Q: An exposed phenylalanine sits on a helix of the target, a seed-plant hexosyltransferase. How does the 74-residue minibinder meet it?

The target: MNCFGGNDQNDEAKFRNPKFVSLLNHLRFYLPEIHPSLEKVVLLDDDVVVQKDLTVLFSLDLHGNVNGAVETCLEGFHRFYRYLNFSDTRISAKFDPQACGWAIGMNIFDLIAWKRANVTSRYHNWQEQNADRMLWKTGTLPAGLLTFYGLVEPLDRRCMCLV

The starting binder: MRRRSIFLLETPRGIIRLEVTDGALVIRFGDVVARLEFDGDQARVYTPDGPPRIVSPEEVLEFLREFLRELPRR

A model of the two together, with the target as the first chain:
Amino acid sequence: MNCFGGNDQNDEAKFRNPKFVSLLNHLRFYLPEIHPSLEKVVLLDDDVVVQKDLTVLFSLDLHGNVNGAVETCLEGFHRFYRYLNFSDTRISAKFDPQACGWAIGMNIFDLIAWKRANVTSRYHNWQEQNADRMLWKTGTLPAGLLTFYGLVEPLDRRCMCLV
Amino acid sequence: MRRRSIFLLETPRGIIRLEVTDGALVIRFGDVVARLEFDGDQARVYTPDGPPRIVSPEEVLEFLREFLRELPRR
Repeated sequence: MNCFGGNDQNDEAKFRNPKFVSLLNHLRFYLPEIHPSLEKVVLLDDDVVVQKDLTVLFSLDLHGNVNGAVETCLEGFHRFYRYLNFSDTRISAKFDPQACGWAIGMNIFDLIAWKRANVTSRYHNWQEQNADRMLWKTGTLPAGLLTFYGLVEPLDRRCMCLV
Repeated sequence: MRRRSIFLLETPRGIIRLEVTDGALVIRFGDVVARLEFDGDQARVYTPDGPPRIVSPEEVLEFLREFLRELPRR
């Protein structure tokens, strides 16, 4: 899938059943509701090799942030302006186009902080605003960049390796 | 089916593993395994507690909420 509104020939899953595909793609935003007692979640994509013991990942201190993720902007290519429509004032009025993106393949979520920050409500609000696809085209990363803005704890890059 | 994501949910009694693929969601906790298989506008839910059930997309989240809440108590 293209990170910012592209054609992705690997989107075959969306043709099987869009209601279930949408549910599965957005499952992370329902976890606090589904299991209210959860405090920490590790989410891994299928192309990520974890370099550290899982116990270490669950023990990481996110310092009150919600999303522990590896930042991707050091090469200058993975900043907000690549993923979001900064010609739209709903984006340009609130976000820095040079803000750092992060790698979607490994996330450590602090669900206590998540609830405190009303992250699920922030997510639904952005999805509603993007009903016309003017803020971003497709993908889970653009929605995440907006939803977790100001709530990301940068992780050491040595915690993961992309396959 | 390709595996797409793994969610690892930490609880006081261990880690619940949710394995998401294009057509299925598998829940693992110790020896307990449940599976939701998605077909058309329905999901077929397999749990160790009884025969398979059919649920709608709208019922999936309620099933997950109930099942995951009770899972560490098994």

A: That is target F20, covered by the binder's sheet and helix. The binder's first strand also pairs with the target strand running from K40 toward D46. All structures and outcomes here come from a prediction model, and real binding may differ.

Q: Each trial modifies the parent, the best design so far. The first makes L9F, I15L and L68I. Binder L9 touches target L38 and V41, I15 grazes F58, and L68 meets I34 and H35. Is predicted binding stronger or weaker?

A: Neither; about equal. F9 also reaches target L31, L15 settles against F58, and I68 leaves I34. These hydrophobic swaps seem tolerated together, but the parent stays.

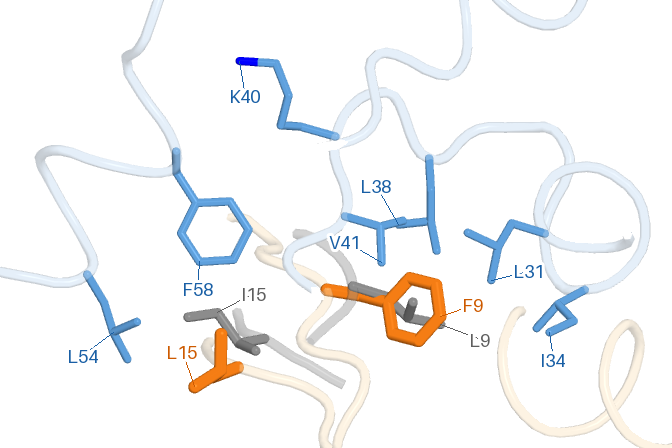
L9F and I15L near target L31, L38, V41 and F58, with old side chains gray, new ones orange and target residues blue. In every panel, a dashed line is a polar contact in that particular model; the discussion ignores those that don't recur across predictions.

Q: Take R3Q, L9V and P57R. Binder R3 grazes target D46, L9 touches L38 and V41, and P57 lies against K19 and F20. Would ordering this give me a better binder?

A: No, a far worse one by prediction. V9 keeps its partners, but binder R57, F38 and A43 all lose target F20. Uncovering that ring is the likely cost.

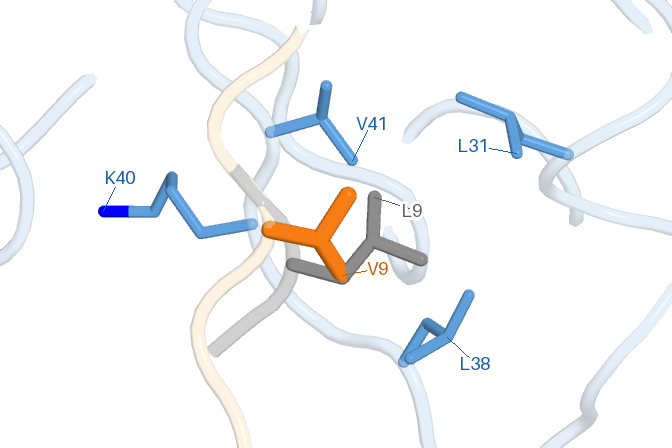
L9V near target L38 and V41.

Q: Consider E10R and I16L. Binder E10 pairs its backbone with target K40 and touches F58; I16 brushes H35. Is this a downgrade?

A: Yes, a predicted downgrade. R10 keeps F58 but loses the backbone bond, and L16 has no stable partner. The strand pairing may fray, though either replacement could be responsible.

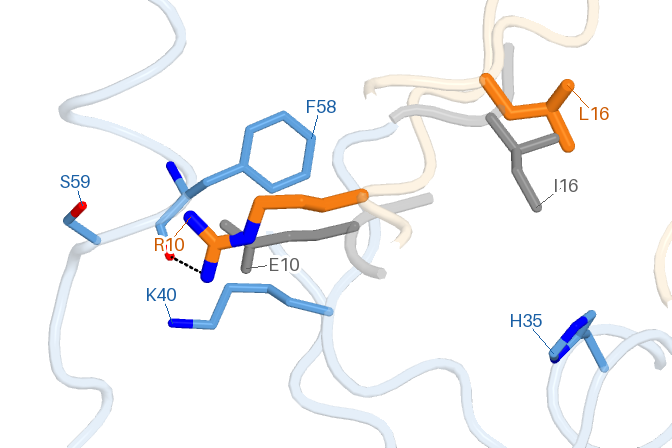
E10R and I16L near target H35, K40 and F58.

Q: Next come R4K, L8V and D22L. Binder R4 pairs with target D46, L8 pairs with V42 and touches V42, L54 and F58, and D22 grazes L24. Stronger or weaker?

A: About equal in the model. K4 adds contact with target D46, while V8 keeps its backbone bond and F58. A smaller hydrophobic residue apparently suffices there.

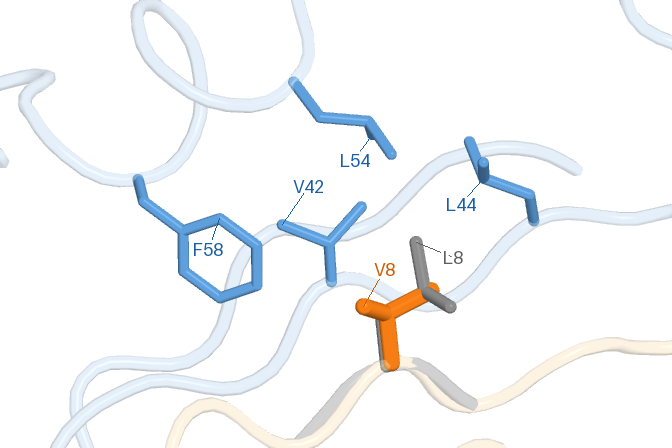
L8V near target V42, L54 and F58.

Q: What of I16M, D41M and Q42H? Binder I16 only brushes target H35, D41 brushes N17 and F20, and Q42 brushes F20. Worth ordering?

A: No, it is predicted to be worse. M16 has no lasting contact, and the other two remain peripheral. The contacts leave the loss unexplained.

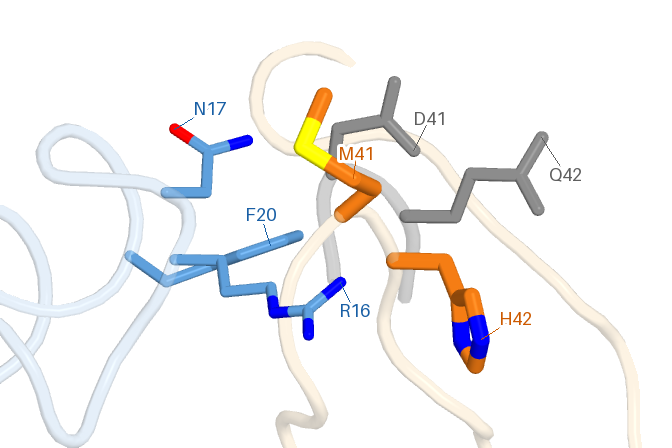
D41M and Q42H near target N17 and F20.

Q: Now M1L, L64M and L68K. Binder M1 grazes target R16, L64 and L68 lean on I34, and L68 hydrogen-bonds to H35. A step down?

A: Yes, according to the prediction. M64 holds target I34, but K68 only skims H35, and binder E58 loses its salt bridge to target K19. Lysine may suit this greasy patch poorly.

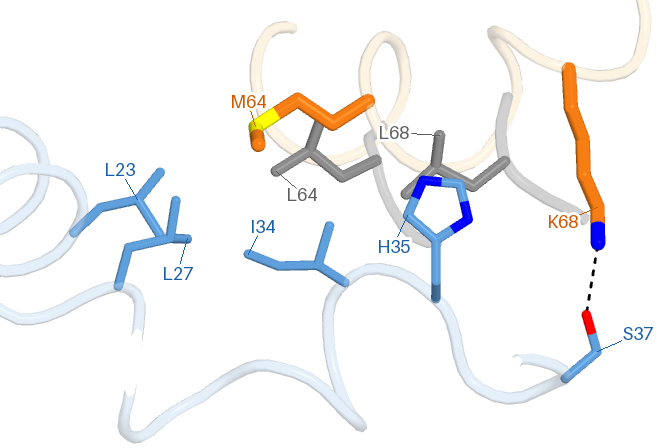
L64M and L68K near target I34 and H35.

Q: With G23H and L61Q, binder G23 starts out grazing target R16, and L61 touching L23, Y30 and I34. Does binding strengthen or weaken?

A: It is expected to weaken. H23 finds no partner, and Q61 retains only target L23. A polar amide is probably a poor filler between these hydrophobic side chains.

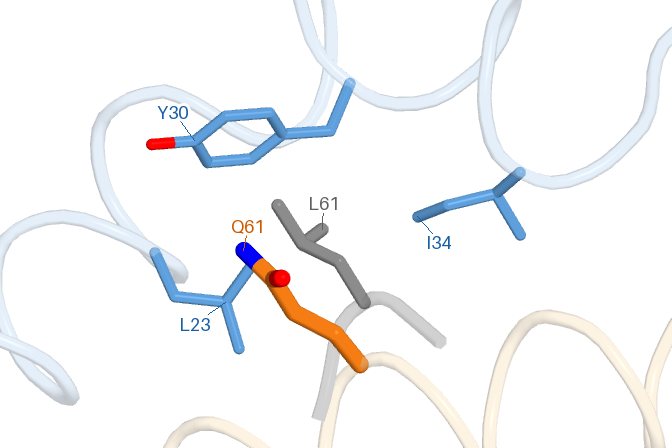
L61Q near target L23, Y30 and I34.

Q: Try L8M, L61V and L68E. Binder L8 touches target V42, L54 and F58; L61 touches L23, Y30 and I34; L68 meets I34 and H35. Would I get a better binder?

A: No, a much worse one is predicted. M8 adds target L44, but V61 loses all stable contact, and E68 bonds to H35 without covering I34. The binder's helix likely loses its hydrophobic footing.

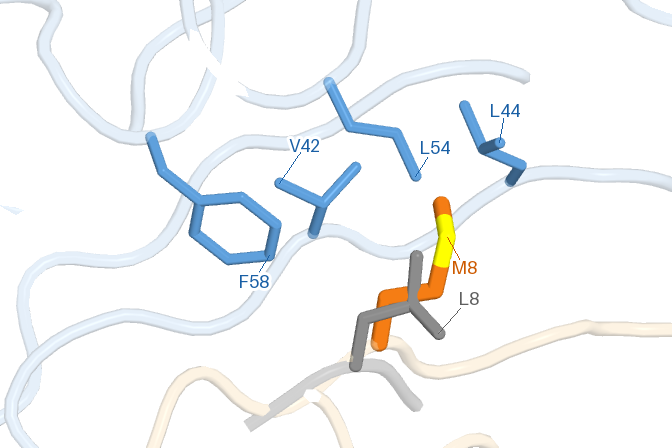
L8M near target V42, L44, L54 and F58.

Q: Then R4N, L8D and A43V. Binder R4 pairs with target D46, L8 sits among V42, L54 and F58, and A43 touches F20. Is that a downgrade?

A: Yes, a large predicted one, and the model cannot place the binder reliably. Burying aspartate among hydrophobic residues is a plausible cause, though V43 might also crowd target F20.

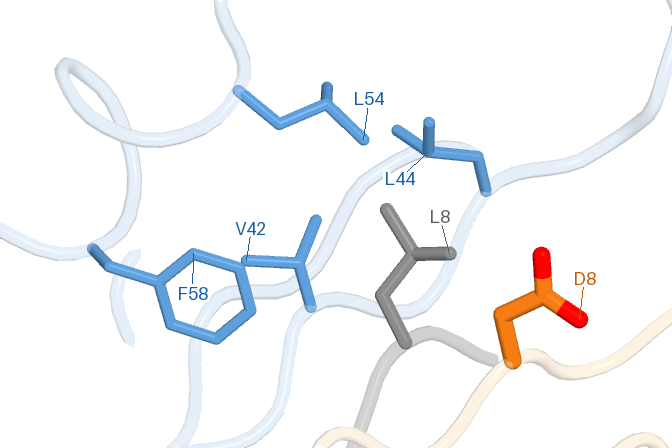
L8D near target V42, L54 and F58.

Q: Another trial combines R4N, L9M and E10Q. Binder R4 and E10 pair with target D46 and K40, E10 also touches F58, and L9 touches L38 and V41. Stronger or weaker?

A: Stronger in the prediction, so this becomes the parent. N4 adds a hydrogen bond and close contact with target D46, while M9 and Q10 preserve the old contacts. Asparagine may secure that end of the strand, but the credit cannot be divided.

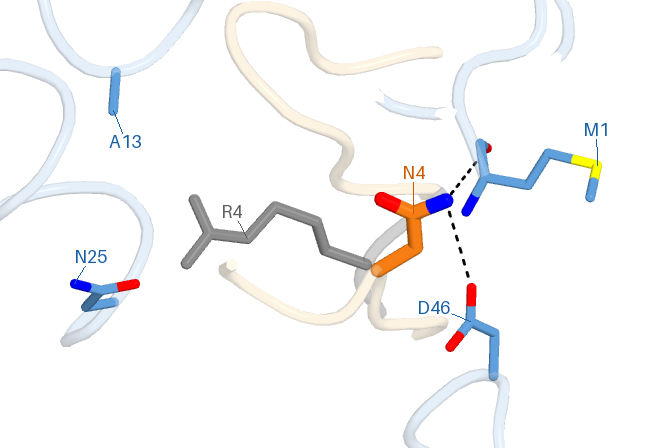
R4N near target D46.

Q: On that parent, take F7Y and G23L. Binder F7 nestles among target L27, R28, L31, V41 and L43; G23 has no stable contact. Would ordering it improve on what I have?

A: Yes, a better binder is predicted, and both replacements carry forward. Y7 gives up target V41 but hydrogen-bonds to the R28 backbone, and binder Q10 extends its pairing to E39. L23 merely grazes target R16, so the likelier contributor is tyrosine, whose ring fills the pocket while its hydroxyl finds a partner.

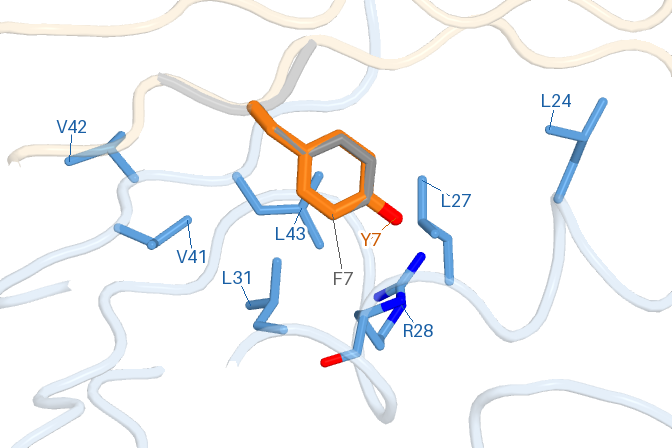
F7Y near target L27, R28, L31 and L43.

Q: What about R3H and P72L? Binder R3 now hydrogen-bonds to target T140, and P72 has no regular partner. A downgrade?

A: No, essentially a lateral move in the model, so the parent stays. H3 loses the bond while L72 reaches target H35. The bond may be dispensable, or the changes may cancel.

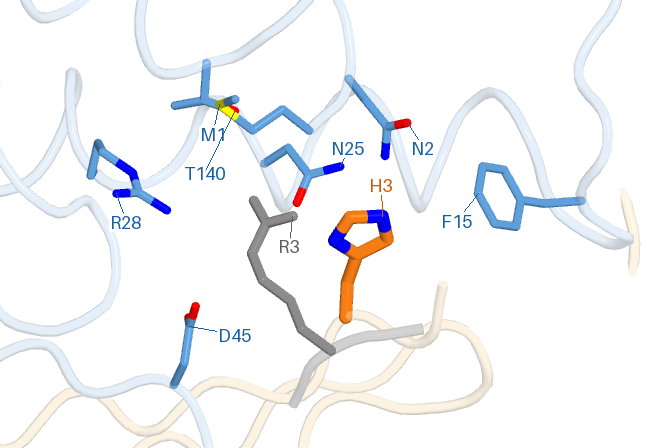
R3H near target T140.

Q: Consider Y7A and L18E. Binder Y7 fills the pocket of target L27, R28, L31 and L43, and L18 brushes L27 and I34. Which way does binding go?

A: It is predicted to be far weaker. A7 only skims the target strand, and binder L8 loses its packing against V42 and F58. E18 bonds to target H35, but probably cannot offset an emptied pocket and a charge beside hydrophobic residues.

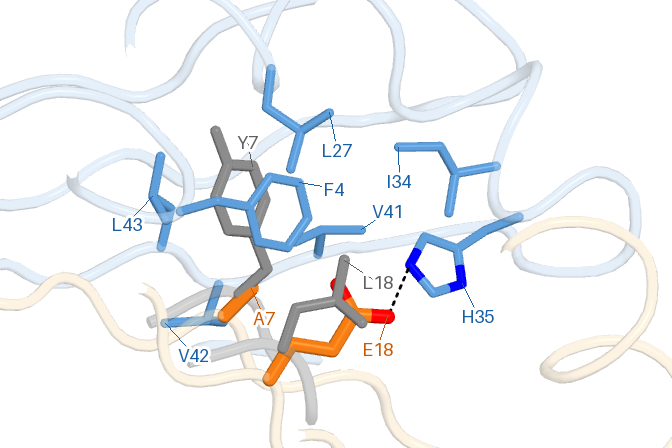
Y7A and L18E near target L27, H35 and L43.

Q: Next, S5R, I6T and E37D. Binder S5 skims target L43, L44 and D45, I6 pairs with L44, and E37 has no stable contact. A better order?

A: No, a worse one by prediction. R5 bonds to target L24 and N25 but approaches the positive R28. T6 stays paired, while binder Q10 unpairs from E39 and K40. Charge repulsion may disturb the strand.

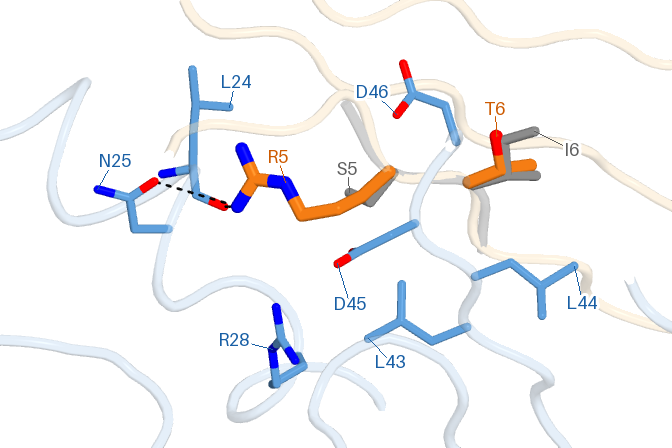
S5R and I6T near target N25, R28 and L44.

Q: Now Q10T and A43W. Binder Q10 pairs with target E39 and K40 and touches F58; A43 touches F20. Should I count this a downgrade?

A: Yes, a computed downgrade. T10 keeps only target F58, W43 reaches F20 and L24, and the binder shifts. The bulky ring may push it out of place, or threonine may loosen the pairing.

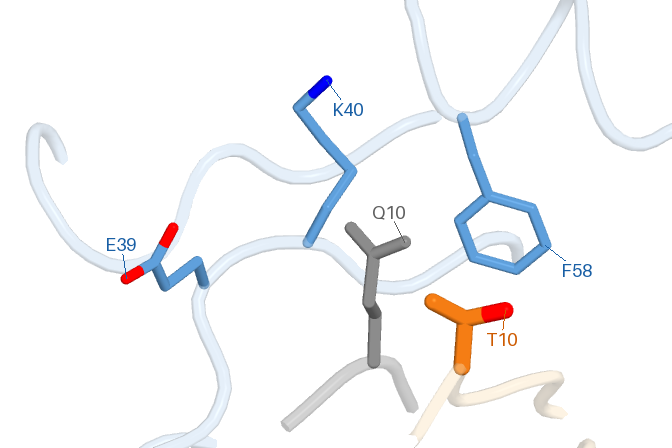
Q10T near target E39, K40 and F58.

Q: Take R3E and Y7E. Binder R3 bonds to target T140, and Y7 contacts L27, R28, L31 and L43. Stronger or weaker?

A: Much weaker, the model predicts. E3 loses its bond, E7 retains only target L43, and binder Q10 unpairs. As with alanine, losing the ring is the likely cause, now compounded by charge in a largely hydrophobic pocket.

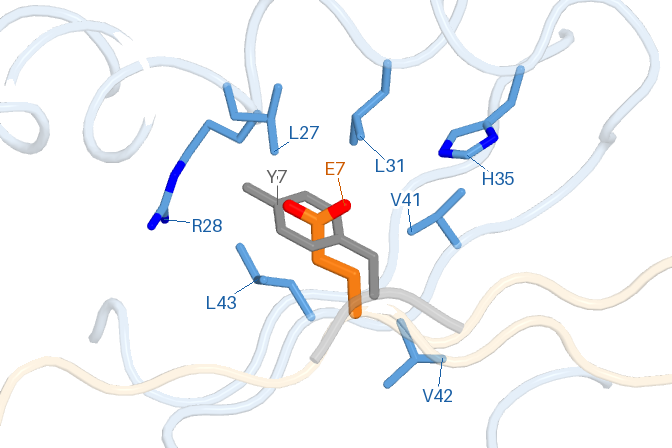
Y7E near target L27, R28, L31 and L43.

Q: And L8V with Q10R? Binder L8 touches target V42, L54 and F58, and Q10 pairs with E39 and K40. Would this buy me a better binder?

A: No, a predicted equivalent, so the parent stays. V8 again keeps target F58, and R10 retains the backbone pairing. That pairing may matter more than the side chain, since arginine lost it in the earlier E10R trial.

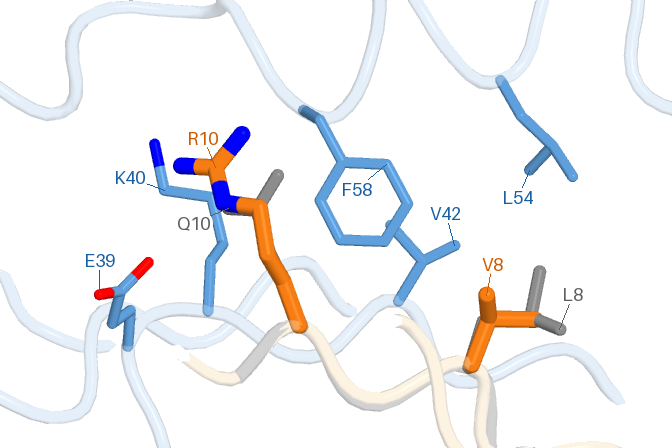
Q10R and L8V near target E39, K40, V42 and F58.

Q: Try S5R, I6T and L25I. Binder S5 skims target L43 through D45, I6 pairs with L44, and L25 brushes L24 and L27. A step down?

A: Yes, by prediction. R5 forms a salt bridge with target D45 and I25 meets L24, yet R5 again nears R28 and binder Q10 unpairs. The recurring S5R and I6T are suspect, though they are never separated.

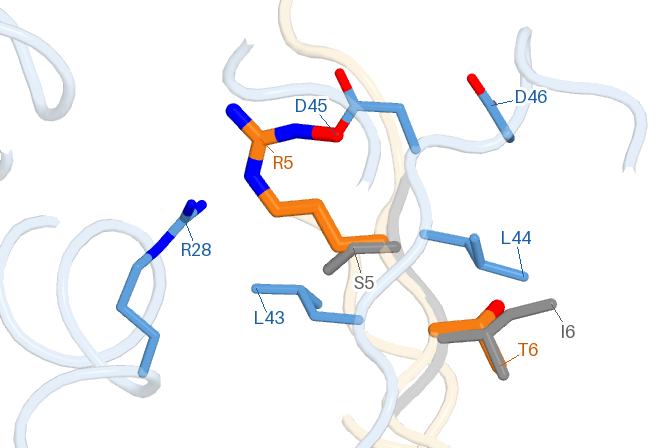
S5R and I6T near target R28, L44 and D45.

Q: Consider P12H and L18I. Binder P12 rests against target S37 and E39, and L18 brushes L27 and I34. Stronger or weaker?

A: Weaker in the prediction. Neither new residue holds a contact, and binder Q10 loses its pairing. Proline may shape the loop that keeps the strand's end in place.

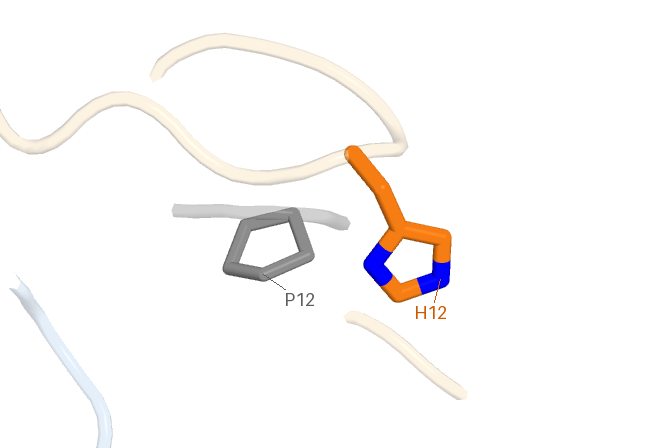
P12H, with the old binder laid onto the new pose and no target residue close enough to draw.

Q: Which design comes out best overall?

A: The one carrying R4N, F7Y, L9M, E10Q and G23L. It is predicted to bind far better than the start, with a confidently modelled interface.

Its sequence: MRRNSIYLMQTPRGIIRLEVTDLALVIRFGDVVARLEFDGDQARVYTPDGPPRIVSPEEVLEFLREFLRELPRR

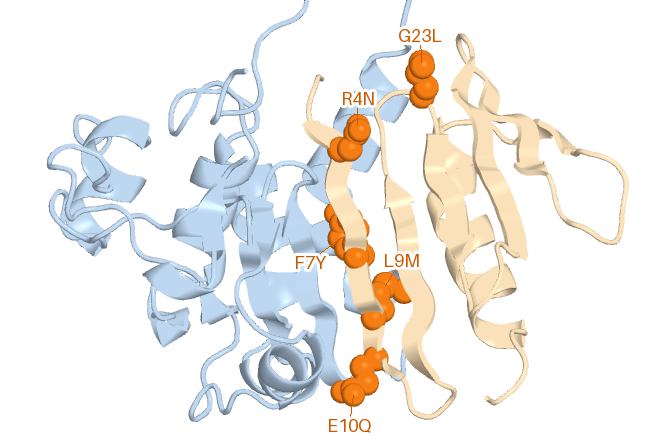
The final complex, target pale blue and binder pale orange, with side chains that differ from the start as orange spheres.

Q: What does this target want from a binder?

A: The predictions favor a strand paired along target E39 to D46 through binder positions 4, 6, 8 and 10, with asparagine at 4 and glutamine at 10 in the best design. Binder position 7 wants an aromatic ring among target L27, R28, L31 and L43, preferably tyrosine. Positions 8 and 9 suit hydrophobic side chains, facing target F58 and L38 respectively, with some freedom in size.

They also favor keeping binder F38, A43 and P57 around target F20, leucine at binder 61 against target L23 and Y30, and hydrophobic cover for target I34. The predictions argue against small or charged residues at binder 7, aspartate at 8, polar or short residues at 61, arginine at 5 combined with threonine at 6, and extra contacts gained at the expense of strand pairing.